Target, a SAM-dependent methyltransferase from Prochlorococcus (possibly one domain of it): MLEIASGSGEHAVFFQTIFNHITWQTSDPHKTNRNSILSWIISEGLTSRMKEPLDIDVNIVPWQVSNYLSSRIRAIVCINMIHVTEWSSTLSLFNEALNHLKKGDPLIIYGPFKRNGRYTSISNENFDKSLKIIDSNWGLRDLDLINKLAIDLGYNNLNIIDMPANNFLAVYRKNL
Starting minibinder, 78 residues and the first incumbent: MKKLTKADLANAVIDQMGDSELQAQFIKLLMKGFKIDSEEELKENRKEIREVRKEIKKEQRKVIKEVVKALKKVLGED

Here is the predicted structure of the unmutated complex.
Amino acid sequence: MLEIASGSGEHAVFFQTIFNHITWQTSDPHKTNRNSILSWIISEGLTSRMKEPLDIDVNIVPWQVSNYLSSRIRAIVCINMIHVTEWSSTLSLFNEALNHLKKGDPLIIYGPFKRNGRYTSISNENFDKSLKIIDSNWGLRDLDLINKLAIDLGYNNLNIIDMPANNFLAVYRKNL
Amino acid sequence: MKKLTKADLANAVIDQMGDSELQAQFIKLLMKGFKIDSEEELKENRKEIREVRKEIKKEQRKVIKEVVKALKKVLGED
Repeated sequence: MLEIASGSGEHAVFFQTIFNHITWQTSDPHKTNRNSILSWIISEGLTSRMKEPLDIDVNIVPWQVSNYLSSRIRAIVCINMIHVTEWSSTLSLFNEALNHLKKGDPLIIYGPFKRNGRYTSISNENFDKSLKIIDSNWGLRDLDLINKLAIDLGYNNLNIIDMPANNFLAVYRKNL
Repeated sequence: MKKLTKADLANAVIDQMGDSELQAQFIKLLMKGFKIDSEEELKENRKEIREVRKEIKKEQRKVIKEVVKALKKVLGED
């Protein structure tokens, strides 16, 4: 599994302790984050199971993935990045992921989203306002617009799973 | 203490899988902290940040378990 925008790496090392038969490959474009990820891997005793974090920026294509990793990617996951980047980063994520996924394999996104142009909770609406104060191009994206993008690009078998705290886990499988 | 950047705020959001109201409070407290000159106010701001972070971690532990259940189904690991 390849993760885009792993941040500090705290959640990635936790996921690795749970998924015994999967290697959780982290990445982040920021060196300070990659250093944090590596520190988490070492402190959790996972150096025999996890590789060093990759330097991937979602917008810098093609993503530099070794031949070894390219043969082993079975899923791509992105947690929370979409609402703290401009819309073009979501386009880059969905488009470039198709170059690394195999037919039927999932791209998985997690976070808060709008549905049909509407907020799903007051907390999500307030959060969106806070993000837009920081950067007017940030904000909660409309998951139904993302669904249309995904179909147009070549994904199918869309699955949207309600998560606690008014979040979603959305799954997009590369067309067979 | 270095100045807070957009990247620092983005990372704070990316790292957290919990309630967006708590995330908004956390970000607001971080932004406030960079504007504070008084040592007393900075001490209180740091205390508030620690309290919100504790609540975020508590919620995140619960949320992450549900994410794991969903990922197991998606990946065929259940």
Every structure and every binding outcome on this page is computed; nothing here has been measured.

The first round is G18E, and the change is predicted to hurt binding badly, so the starting design stays the incumbent. G18 sits in the loop between the binder's helices 1 and 2, where its backbone hydrogen-bonds to the target's N167. With glutamate there, that bond is gone and the residue only grazes A165 and N167. Nearby, I14 also loses its backbone bond to the target's N80, while D15 picks up a contact with G7. The lost anchor at N167 probably matters, and a charge gains no partner here.

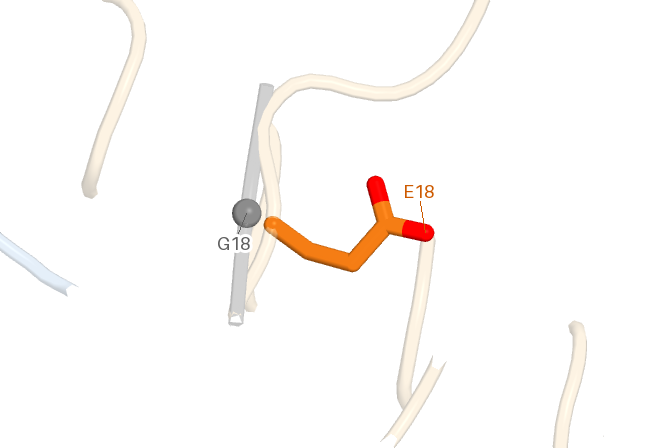
Close-up of G18E, old side chain gray and new one orange, with no target residue close enough to be drawn. The close-ups each come from a single predicted structure, whose polar contacts are dashed; the text follows the consensus of the predictions, so the two can differ.

Variant I14W, verdict: predicted to be destabilizing for binding, so the incumbent stays. I14 is on helix 1, set against the target's A5, M81 and V84, with a backbone hydrogen bond to N80. Tryptophan keeps all of that and even adds contact with N80, though the neighboring V13 loses H83. The contact list alone doesn't explain the drop; the likely problem is size, a large ring system where a mid-sized side chain already fits.

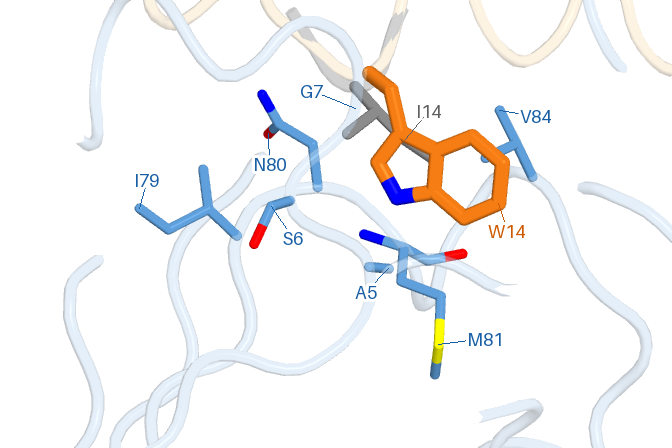
Close-up of I14W, with target residues A5, S6, G7, I79, N80, M81 and V84.

When V13T is applied, contact with the target should persist much as before, and predicted binding is about the same. The incumbent stays. V13, on helix 1, touches the target's H83, V84 and F127 and makes a backbone hydrogen bond to N80. T13 does exactly the same. The two side chains are close in size, which probably explains why the added hydroxyl makes so little difference.

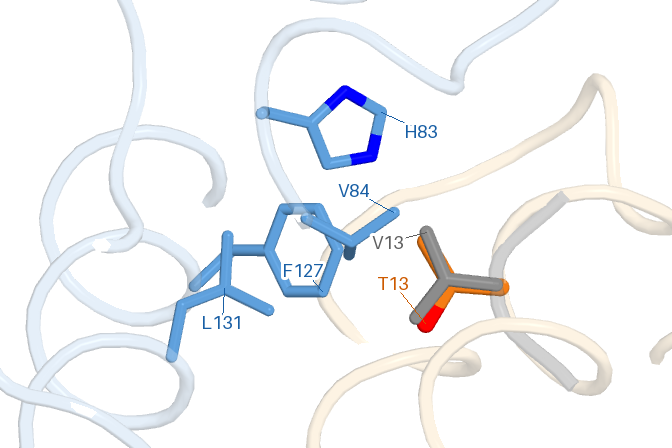
Close-up of V13T, with target residues H83, V84, F127 and L131.

According to the structural model, V13Y decreases binding to the target, and the incumbent is kept. This is the same helix 1 position, now with a large aromatic side chain. Y13 still touches H83, V84 and F127 and adds N80, but the backbone hydrogen bond to N80 disappears. Contacts thin out elsewhere too: S20 loses its bond to S123, Q23 its contact with F127, and I64 its contact with H11. The ring is probably too bulky for the binder to keep its original seat.

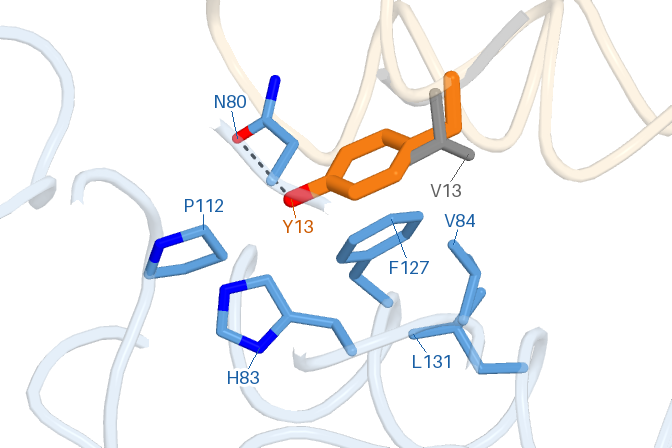
Close-up of V13Y, with target residues N80, H83, V84, P112, F127 and L131.

The E66H change is predicted to be neutral for binding, so nothing carries forward. E66 is on helix 3 and rests against the target's P164, and H66 does the same. Proline offers no charge for the glutamate to pair with, so losing the acid probably costs little.

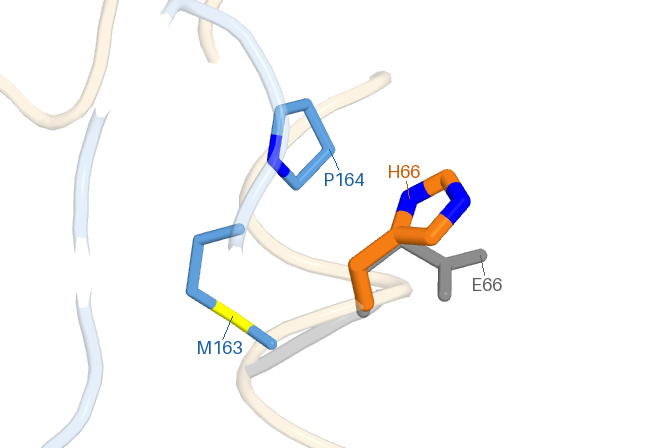
Close-up of E66H, with target residues M163 and P164.

Variant E77L, verdict: predicted neutral for binding, and the incumbent stays. E77 lies in the tail after helix 3, touching the target's F19 and I22. L77 keeps F19 but loses I22, and A70 loses its contact with M163. A greasy side chain suits a phenylalanine in principle, but here it gains no new contact, which may be why it brings no benefit.

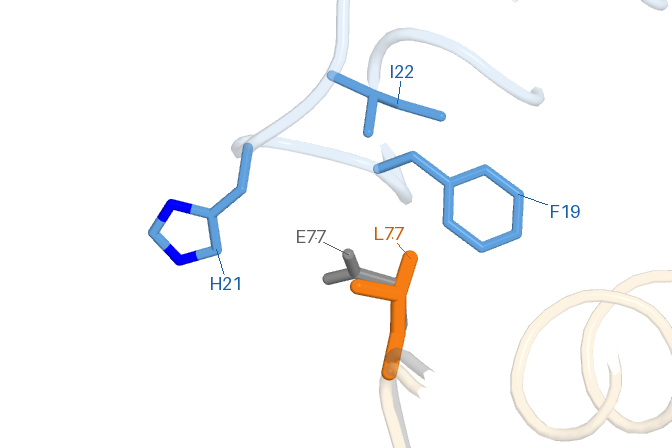
Close-up of E77L, with target residues F19, H21 and I22.

When V68W is applied, contact with the target should weaken, and the incumbent is kept. V68, on helix 3, sits against the target's F15. W68 gives up F15 and leans on I18 and F19 instead. Those are still greasy neighbors, so the trouble is more likely the size of the new side chain than its character.

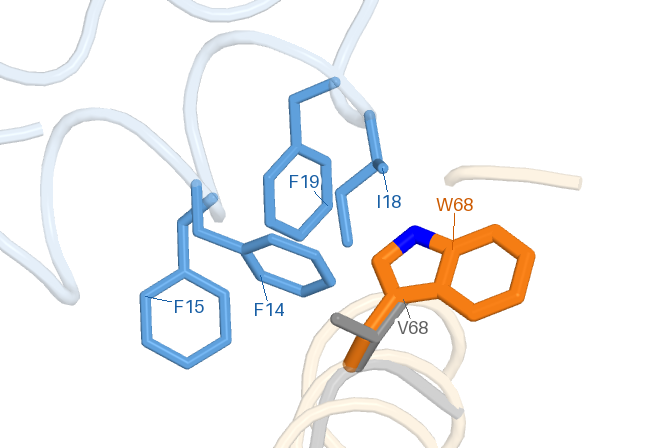
Close-up of V68W, with target residues F14, F15, I18 and F19.

According to the structural model, D15S leaves binding to the target essentially unaffected, and the incumbent stays. D15 is on helix 1, where its side chain hydrogen-bonds to both the side chain and the backbone of the target's S8. S15 keeps both bonds, though it no longer sits snugly against S8, and I64 loses H11. Serine is smaller and uncharged but still polar, which seems to be enough here.

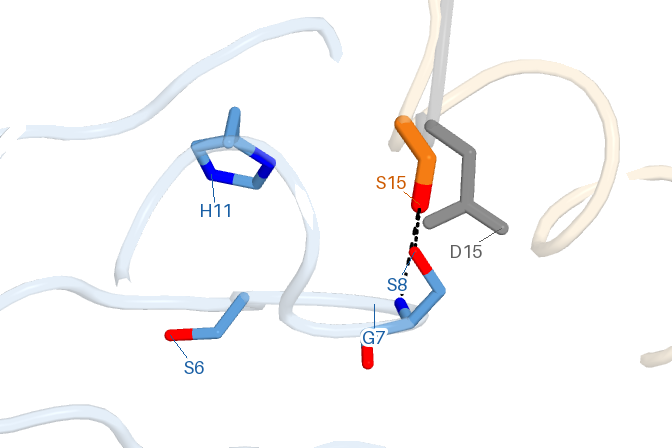
Close-up of D15S, with target residues S6, G7, S8 and H11.

The I14M change is predicted to be neutral for binding; the incumbent holds. This returns to the helix 1 position next to the target's M81 and V84. M14 keeps both neighbors and the backbone bond to N80, trades contact with A5 for contact with N80, and I64 loses H11. Methionine is greasy and far less bulky than tryptophan, which probably lets it fit.

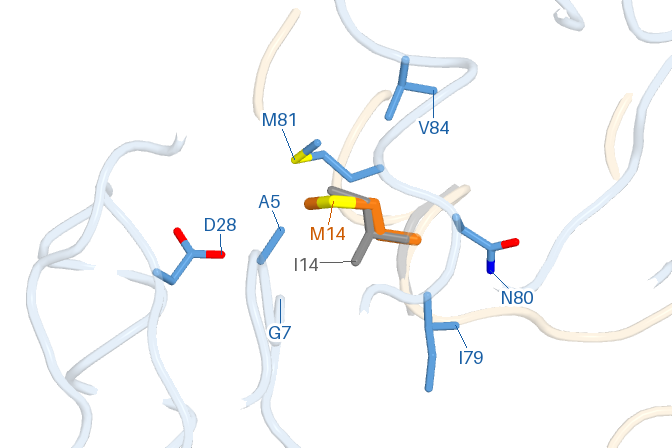
Close-up of I14M, with target residues A5, G7, D28, I79, N80, M81 and V84.

Variant L71Q, verdict: predicted to be strongly destabilizing for binding, and the incumbent stays. L71 is on helix 3, surrounded by the target's F15, F19, I108 and L169. With glutamine there, the model no longer places the binder with any confidence, so no contacts can be read for Q71. The likely reason is polarity: an amide among four greasy side chains.

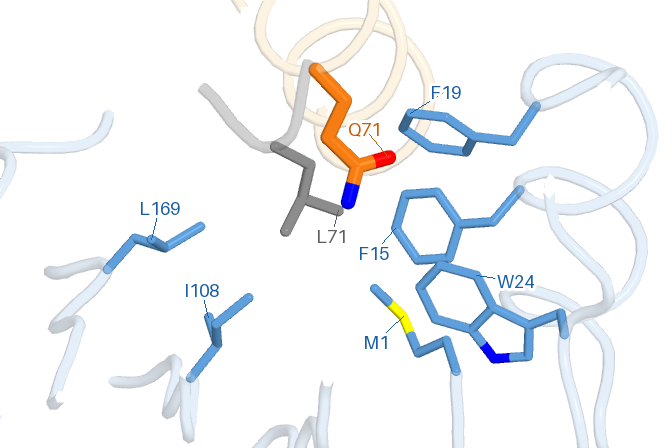
Close-up of L71Q, laid onto the earlier design's pose, with target residues M1, F15, F19, W24, I108 and L169.

When E59K is applied, contact with the target should hold at about the same strength, and the incumbent stays. E59, on helix 3, only brushes the target's A165, and K59 has no lasting contact at all. Elsewhere, D15 (through its backbone) and Q60 gain hydrogen bonds to H11, while I64 loses F15 and A70 loses M163. Even reversing the charge matters little, probably because the position sits at the edge of the interface.

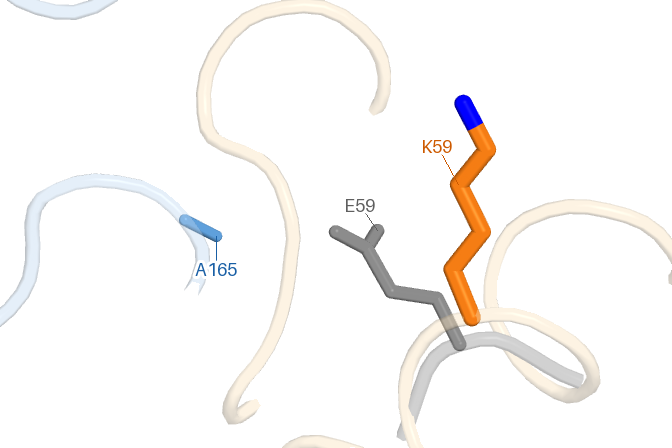
Close-up of E59K, with target residue A165.

According to the structural model, G18V increases binding to the target, and it becomes the new incumbent. V18, in the loop between helices 1 and 2, keeps the backbone hydrogen bond to the target's N167. Next door, D19 now touches A165, and S20 touches S123 and N124. There are losses as well: the backbone bonds from I14 to N80 and from M17 to Y110, and the bond from S20's side chain to the backbone of S123. The contacts don't fully explain the gain, but an uncharged side chain that leaves the N167 anchor in place is consistent with it.

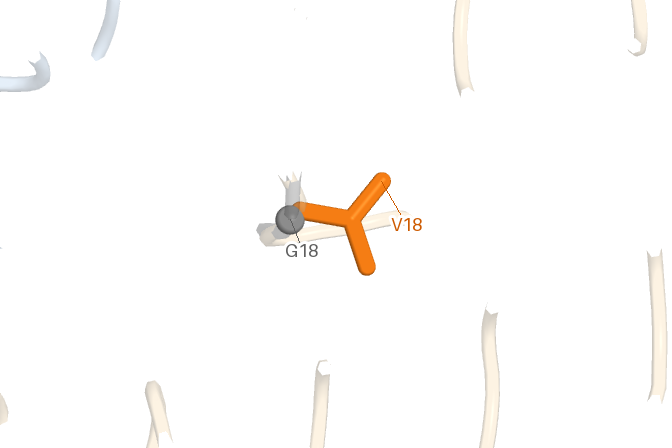
Close-up of G18V, with no target residue close enough to be drawn.

The I27L change, made on the G18V incumbent, is predicted to be neutral for binding and isn't kept. I27 is on helix 2, lightly touching the target's F127 and I134. L27 settles on I134 alone. D15 (through its backbone) and Q60 gain hydrogen bonds to H11, and M17 gains contact with it. Leucine and isoleucine are equally greasy and the same size, so a small effect is no surprise.

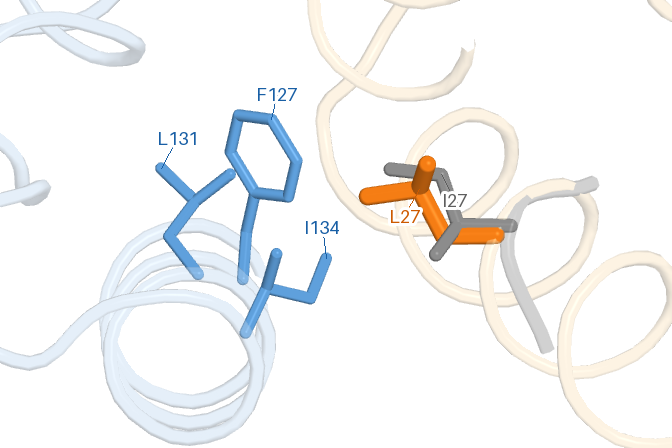
Close-up of I27L, with target residues F127, L131 and I134.

Variant E66R, verdict: predicted neutral for binding, so the incumbent stays. On helix 3, R66 keeps the contact with the target's P164 and adds M163, which A70 loses. S20 gains hydrogen bonds to S123 and to the backbone of N124. Neither P164 nor M163 carries a charge, which probably explains why an acid and a base do equally well here.

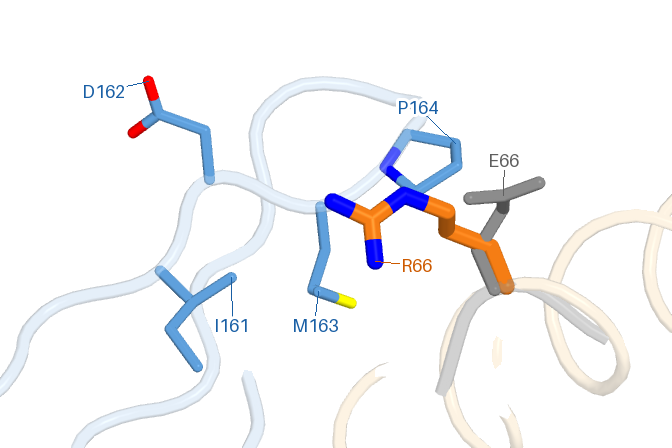
Close-up of E66R, with target residues I161, D162, M163 and P164.

When A70F is applied, contact with the target should weaken, and the incumbent stays. A70, on helix 3, sits on the target's I161 and M163, and F70 touches the same pair. M17 gains H11 and E77 gains H21, so the contact list looks no poorer. The likely cost is bulk, a full ring where a methyl group fits.

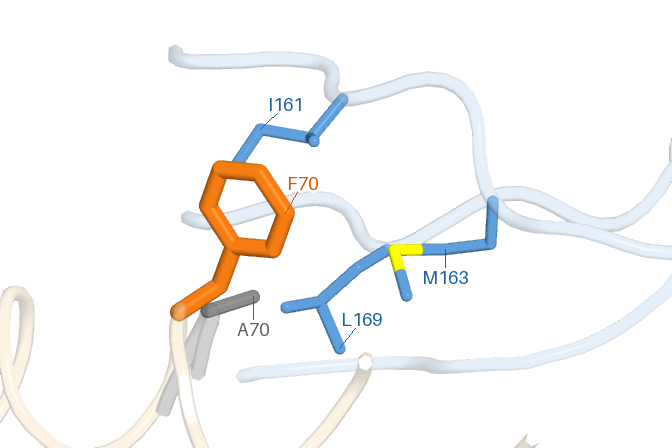
Close-up of A70F, with target residues I161, M163 and L169.

According to the structural model, S20G increases binding to the target, and it becomes the incumbent. S20, at the start of helix 2, touches the target's S123, N124 and F127 and hydrogen-bonds to N124. G20 has no side chain to do this and only skims the three. In exchange, D19 gains a hydrogen bond to N166, I14 touches N80 and M17 touches H11. These may offset the loss, but they don't clearly account for a gain.

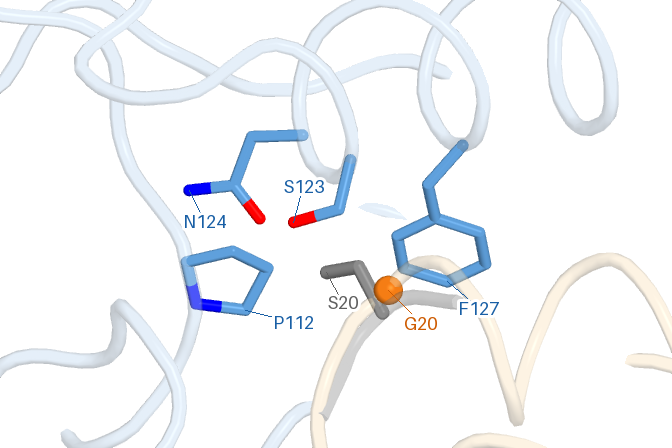
Close-up of S20G, with target residues P112, S123, N124 and F127.

The last incumbent is the overall best, the starting design plus G18V + S20G, and it is predicted to bind far better than the start: MKKLTKADLANAVIDQMVDGELQAQFIKLLMKGFKIDSEEELKENRKEIREVRKEIKKEQRKVIKEVVKALKKVLGED

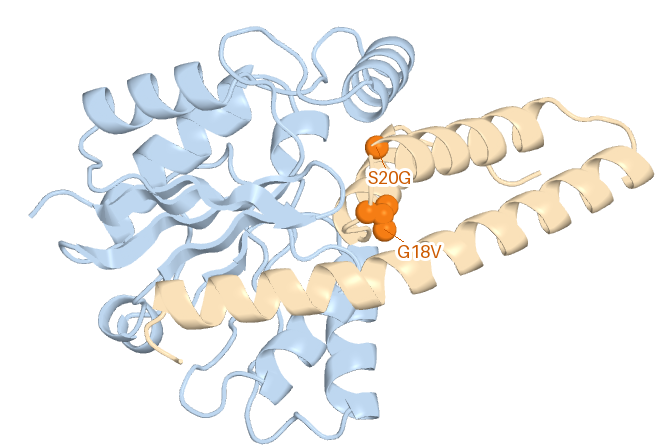
The whole final complex, target pale blue and binder pale orange, with the changed side chains as orange spheres.

What the predictions favor for this target is a greasy helix 3 face of the right size. L71 sits among F15, F19, I108 and L169 and should stay greasy, since glutamine there is the clearest failure on the helices. V68 and A70 should stay small: tryptophan and phenylalanine both cost predicted binding. I64, V67, V74 and L75 extend the same greasy face, though no swap tests them.

On helix 1, positions 13 and 14 want compact side chains beside V84. Valine and threonine do equally well at 13, isoleucine and methionine at 14, while the large aromatics do worse. Position 15 needs a polar group that can bond to S8, and either aspartate or serine serves. K6 and K57 form salt bridges with D135 and E10; these look worth keeping, but they are untested.

In the loop, position 18 favors valine over glycine and strongly disfavors glutamate. Glycine at 20 is favored over serine, but only with V18 already present, and the reason is unclear. Positions 27, 59, 66 and 77 tolerate the swaps tried, so they are reasonable places to change for other purposes. The main things to avoid are a polar side chain at 71, a charge at 18, and large aromatics where a small or mid-sized side chain already fits.